The target was a DUF3558 domain-containing protein from Pseudonocardiaceae.

Target sequence: MKTAAFLVLAFLALTGCSSPAPTAAPPSSGTPTSTSTPPGPSRSLAEVDPCALLTGPDLAPILKDTAPDPRRDNADGHIGCAWGDGEFRGVWLSFATGDVPEFKRQVPVGTRQGGVVEELEYTCDVRVDIDGVGIDLRAVASDKVDWCPEATAALTAAVGRLGW

Starting binder sequence: PSPFEEFVQQAYEMVGGRKGYTEKEKRRIVRKLLKRFLREHGLSFLFNEDGDDDDDDDEILNAIIDYTLELVEEKKKNQ

Predicted complex (target, then binder):
Amino acid sequence: MKTAAFLVLAFLALTGCSSPAPTAAPPSSGTPTSTSTPPGPSRSLAEVDPCALLTGPDLAPILKDTAPDPRRDNADGHIGCAWGDGEFRGVWLSFATGDVPEFKRQVPVGTRQGGVVEELEYTCDVRVDIDGVGIDLRAVASDKVDWCPEATAALTAAVGRLGW
Amino acid sequence: PSPFEEFVQQAYEMVGGRKGYTEKEKRRIVRKLLKRFLREHGLSFLFNEDGDDDDDDDEILNAIIDYTLELVEEKKKNQ
């Protein structure tokens, strides 16, 4: 029983390609100290409904045939919405105040400048900051594809509906 | 990376850093990911395709799920 499970794992490892190990570059040590810059006019999060900012067509490039099934996704200091099955395809939109993360690269979000916060094998996380509020969209899908164009397009749609 | 290492990375990206998932929810998600992974590699004979995705009776899948979650937690600690 557990022996059979180990044999399955060993079999998969033996049939995989020998990995040439690309050495990951060491992460840059960014400046750890953050003193918040005074924001411009503040925006109220009390009237924001993140689940109303993206529609099925906006989500379809990421979710494909997966139902959006919007769910509130709130955490300490953040409000947000999650779409998708949470297993194979998902989109998370969140709003928070606080320090702006270091972008790995800049990308336009409509008429504003945003950036890619995290880029992994199945994930792209993009963000734009408007008047002291971070608006972040994370796309995770089980395809090894660059999701950043689709994530950026979805964030752009959400910001457009937000009207800020 | 081996196909299994890619699966573990996918599991990590889906459940590893997310707050608010219970352990039962994480296991359910990893079970579904694992079933698809096994199917894609011609190993669907290891589980019952007709079974409920919440079924905890499959000892082979459960052992792989346990191991996968240990690896996910190890990746989380190394971030």

All structures and all gains or losses in binding were computed, and none was checked by experiment.

The first variant, Glu6Val, replaced a glutamate in binder helix 1 that formed a salt bridge with target Lys144. It was predicted to bind worse than the starting design, which remained the template. It could not be placed reliably on the target, possibly because valine has no charge to pair with the lysine.

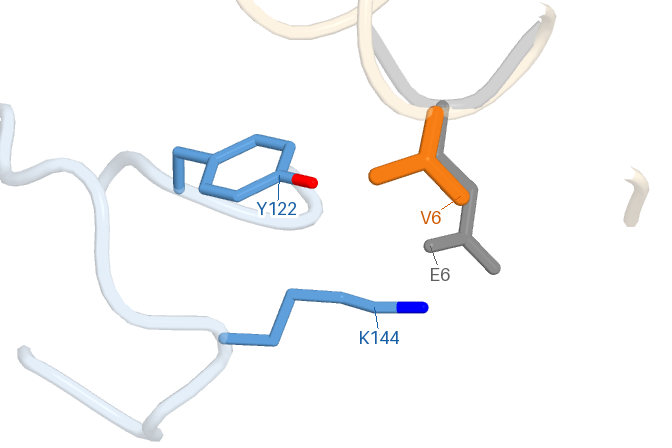
Glu6Val laid onto the template's pose near target Tyr122 and Lys144, with the old side chain gray, the new one orange and target residues blue. Each close-up shows one of several predicted models, with close polar atoms joined by dashes; a bond that most other predictions lack is treated as absent in the text.

Pro3Ala changed a helix 1 proline that rested against target Gly16. This variant was inferior by the score, and its position on the target was uncertain. The rigid ring may have supplied a small contact or steadied the start of the helix.

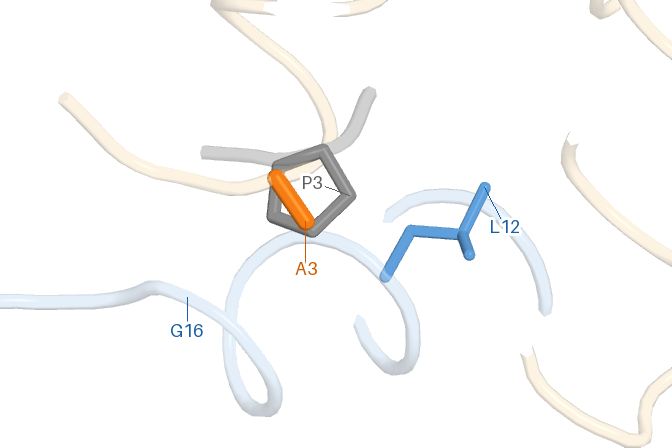
Pro3Ala with target Leu12 and Gly16.

Glu6Met, Arg28His and Arg36Phe were introduced together. In the template, Glu6 paired with target Lys144, Arg28 in helix 2 had no lasting contact, and Arg36 lay against target Phe88 while hydrogen bonding to Ser142. Predicted binding was far worse, and no dependable complex emerged. Neither methionine nor phenylalanine could reproduce the lost polar interactions, although the individual effects were not separated.

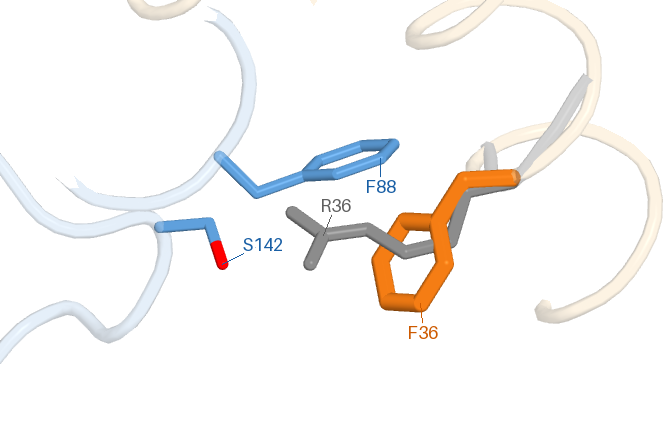
Arg36Phe laid onto the template's pose beside target Phe88 and Ser142.

Gln10Phe altered a helix 1 glutamine that contacted only Tyr122 of the target. The variant was predicted to bind far better and became the template. The binder shifted, and its new phenylalanine met target Phe88, Tyr122, Val140, Ala141 and Ser142. The ring probably filled a largely hydrophobic site that glutamine had left underused.

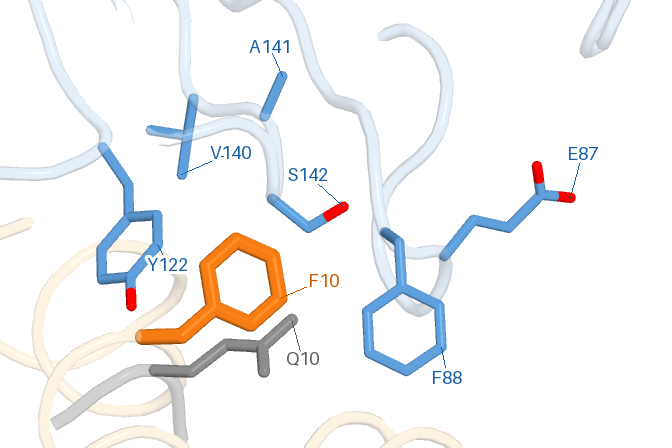
Gln10Phe among target Phe88, Tyr122, Val140, Ala141 and Ser142.

Another variant combined Glu6Lys, Glu13Arg and Glu59Asp. Binder Glu6 paired with target Lys144, while Glu59 in helix 3 made no persistent contact in this template. Glu13, in helix 1, lay along target Leu120 to Tyr122 and hydrogen bonded to the backbone of Glu121, Tyr122 and Thr123, as well as to the Thr123 side chain. By the score, the combination was far inferior, and it had no reliable placement. Either charge reversal could have contributed, since lysine would repel target Lys144 and arginine cannot accept hydrogen bonds as a carboxylate does.

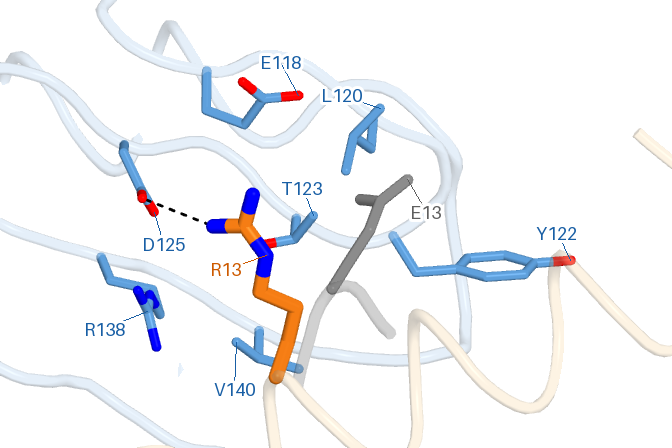
Glu13Arg with target Leu120, Tyr122, Thr123 and Arg138.

Glu6Asp was tested with two loop substitutions, Gly17Leu and Lys19Pro. Binder Glu6 held the salt bridge to target Lys144, Gly17 had no stable partner, and Lys19 hydrogen bonded to target His78. This variant was superior by the score, and all three substitutions were carried forward. In a shifted pose, Asp6 kept the salt bridge despite lying near the like charge of target Glu121. Leu17 grazed target Leu120 and Arg138, Pro19 made no steady contact, and binder Met14, Ile29 and Lys32 gained contact with target Glu87. Replacing glycine and adding proline may have stiffened the loop, but the gain could not be assigned to one substitution.

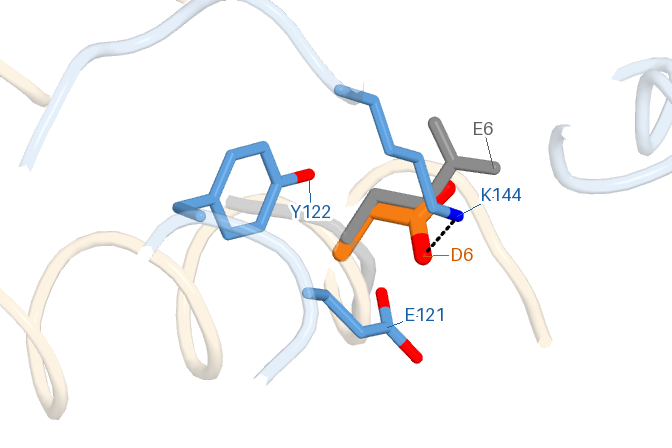
Glu6Asp with target Glu121, Tyr122 and Lys144.

Ala63Ile enlarged a helix 3 residue that only brushed target Ala5. The variant was predicted to bind worse. Isoleucine made no lasting target contact, and binder Ile29 moved from target Glu87 to Gly86. The extra bulk added nothing to the interface, though the contacts did not clearly explain the decline.

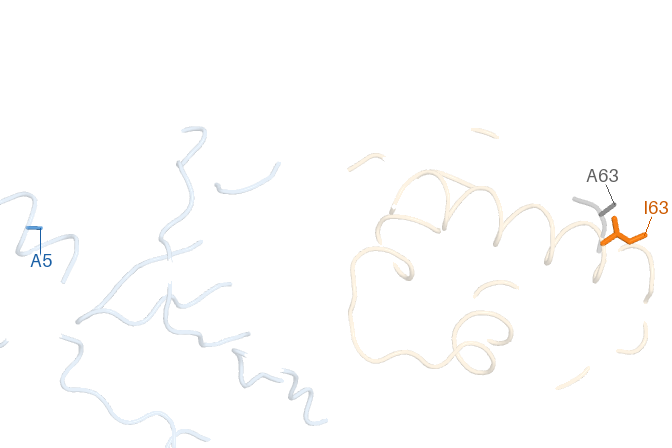
Ala63Ile near target Ala5.

Ser2Thr added a methyl group near the binder's N terminus, where serine touched target Ala13. The result was probably inferior by the score, and the template was kept. Threonine retained that contact and a few others appeared elsewhere, so no cause for a loss was evident.

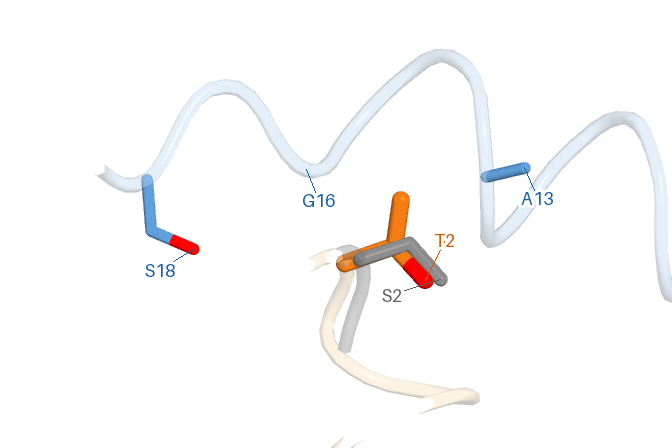
Ser2Thr with target Ala13, Gly16 and Ser18.

Phe10Val replaced the binder ring that now lay against target Phe88, Tyr122, Ala141 and Ser142. Far worse binding was predicted. Valine reached only Tyr122 and Ser142. Together with the glutamine comparison, this suggested that hydrophobicity alone was insufficient and that the side chain had to span the site from Tyr122 to Phe88.

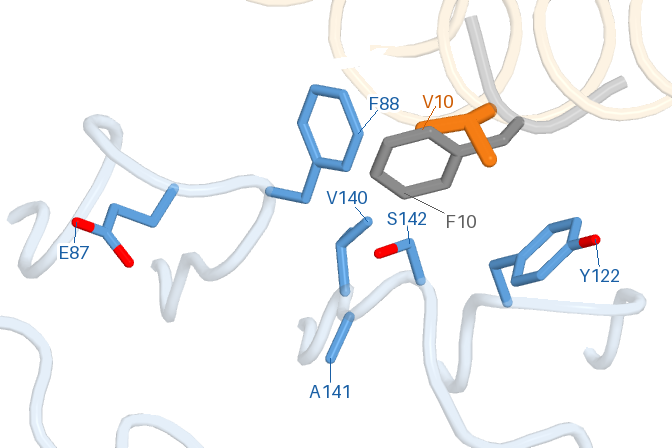
Phe10Val among target Phe88, Tyr122, Ala141 and Ser142.

Glu13Asp shortened the binder carboxylate that hydrogen bonded to the target backbone from Glu121 to Thr123 and to the Thr123 side chain. The variant was far inferior by the score and could not be positioned with confidence. Because the charge was unchanged, reach was the likely problem: with one methylene fewer, aspartate may have fallen short of the backbone donors.

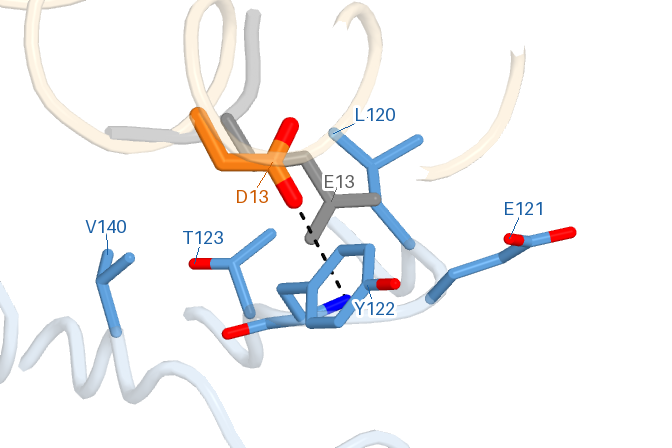
Glu13Asp beside target Leu120, Glu121, Tyr122 and Thr123.

Met14Tyr changed a helix 1 methionine that nestled against target Gly86, Glu87, Phe88 and Val140. It was predicted to bind worse. Tyrosine hydrogen bonded to the backbone of target Gly84, Gly86 and Glu87 and reached Trp92, but it lost Phe88, while binder Ile29 and Lys32 lost contact with target Glu87. The rigid ring may have fitted this loop less well than flexible methionine, at a cost the new hydrogen bonds did not repay.

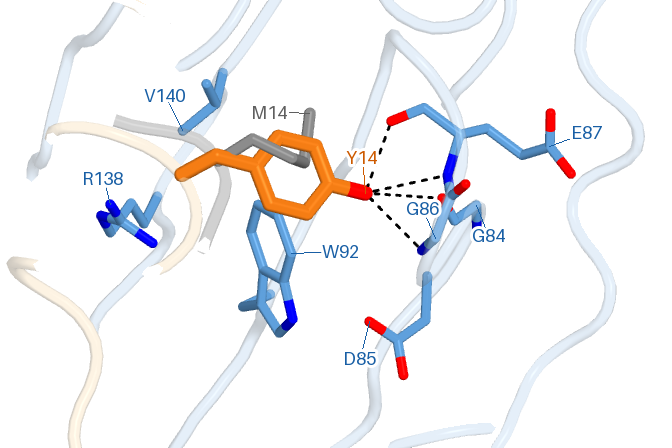
Met14Tyr with target Gly84, Gly86, Glu87, Trp92 and Val140.

Phe10Gln, Leu17Gly and Pro19Phe were made together. Binder Phe10 occupied the site between target Phe88 and Tyr122, Leu17 lightly touched target Leu120 and Arg138, and Pro19 had no regular partner. The score placed this variant far below the template, and its binding mode was unresolved. Removing the ring at position 10 was a likely contributor, given the single substitutions there, although a looser loop may also have mattered.

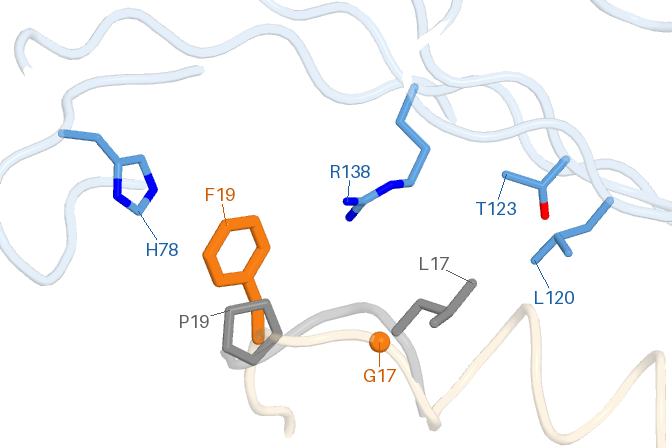
Pro19Phe and Leu17Gly laid onto the template's pose near target His78, Leu120, Thr123 and Arg138.

Gln9Arg placed a positive charge in helix 1, where glutamine lay against target Glu121 and Tyr122. Predicted binding was worse. Arginine formed a salt bridge with Glu121 but no longer touched Tyr122. An ion pair, which competes with solvation by water, may have been worth less than the contact with the aromatic ring.

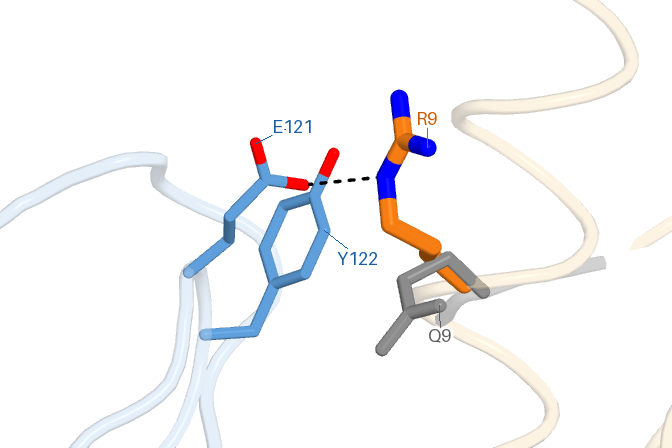
Gln9Arg with target Glu121 and Tyr122.

Met14Gln was combined with the loop substitutions Arg18Trp and Tyr21Glu. Binder Met14 contacted target Gly86 to Phe88 and Val140, Arg18 paired with target Asp73 and rested on Trp92, and Tyr21 skimmed target Gly86 and Trp92. The variant was predicted to bind far worse. Gln14 touched only target Glu87, hydrogen bonding to its backbone. Trp18 lay against target Ala82 and Gly86, with a hydrogen bond to the Gly86 backbone, and Glu21 had no steady contact. The loss of hydrophobic packing and of the salt bridge offered a plausible joint explanation.

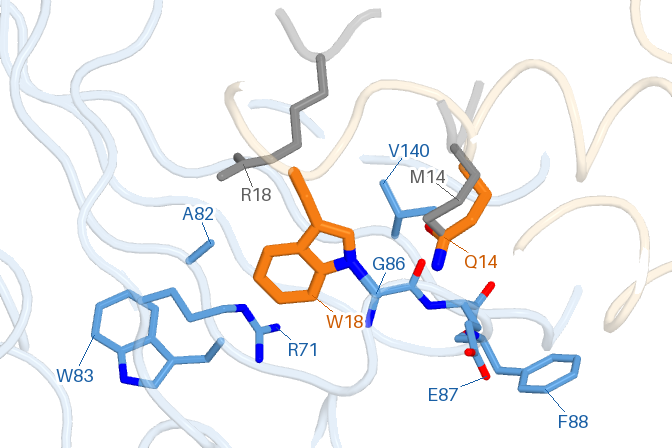
Met14Gln and Arg18Trp with target Ala82, Gly86, Glu87, Phe88 and Val140.

Leu33Gln made a helix 2 residue polar where leucine leaned on target Phe88. This variant was superior by the score and became the template. Glutamine preserved the Phe88 contact and added a hydrogen bond to the backbone of target Glu87, while binder Lys32 also reached Phe88. The amide probably helped because it gained a polar partner without giving up the packing.

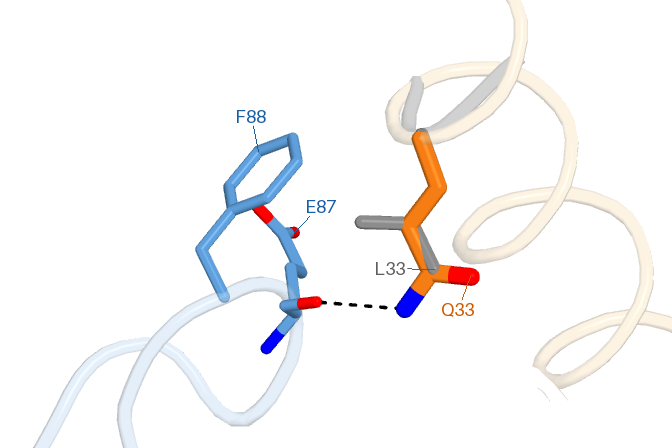
Leu33Gln with target Glu87 and Phe88.

The best design overall carried Glu6Asp, Gln10Phe, Gly17Leu, Lys19Pro and Leu33Gln. It was predicted to bind far better than the starting design, and its interface was modelled with confidence.

Final binder sequence: PSPFEDFVQFAYEMVGLRPGYTEKEKRRIVRKQLKRFLREHGLSFLFNEDGDDDDDDDEILNAIIDYTLELVEEKKKNQ

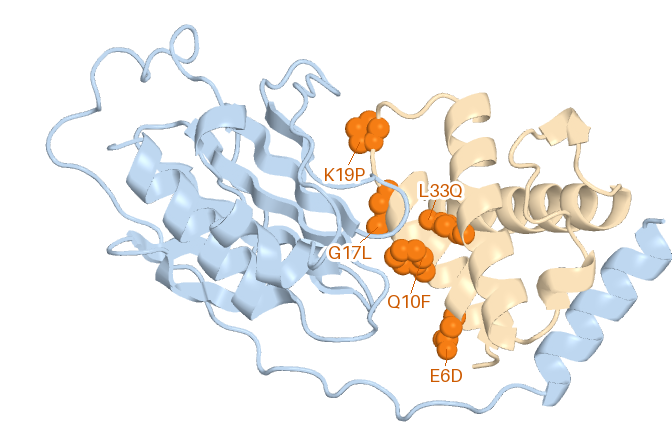
The final complex, with the target pale blue, the binder pale orange and side chains that differ from the start as orange spheres.

The predictions favored a binder anchored by helix 1, with a large aromatic side chain at position 10 between target Phe88 and Tyr122, and a full-length glutamate at 13 bonding to the target backbone from Glu121 to Thr123. Around these, they favored flexible, hydrophobic methionine at 14, glutamine at 9 against target Tyr122, and glutamine at 33 to engage both Phe88 and the Glu87 backbone of the target. An acidic residue at 6 facing target Lys144 and proline at 3 were also preferred.

Support for Leu17, Pro19, Arg18 opposite target Asp73 and Arg36 beside target Phe88 came only from combined substitutions. Binder Phe4, Phe37, Leu43, Leu46 and Tyr67 covered target Val8, Leu9 and Leu12 in the model but were never varied. The predictions argued against a small or polar residue at 10, a shorter acid at 13, loss of the negative charge at 6 and extra bulk at 63, and against new polar bonds at 9 or 14 gained at the expense of packing on the target's aromatic rings.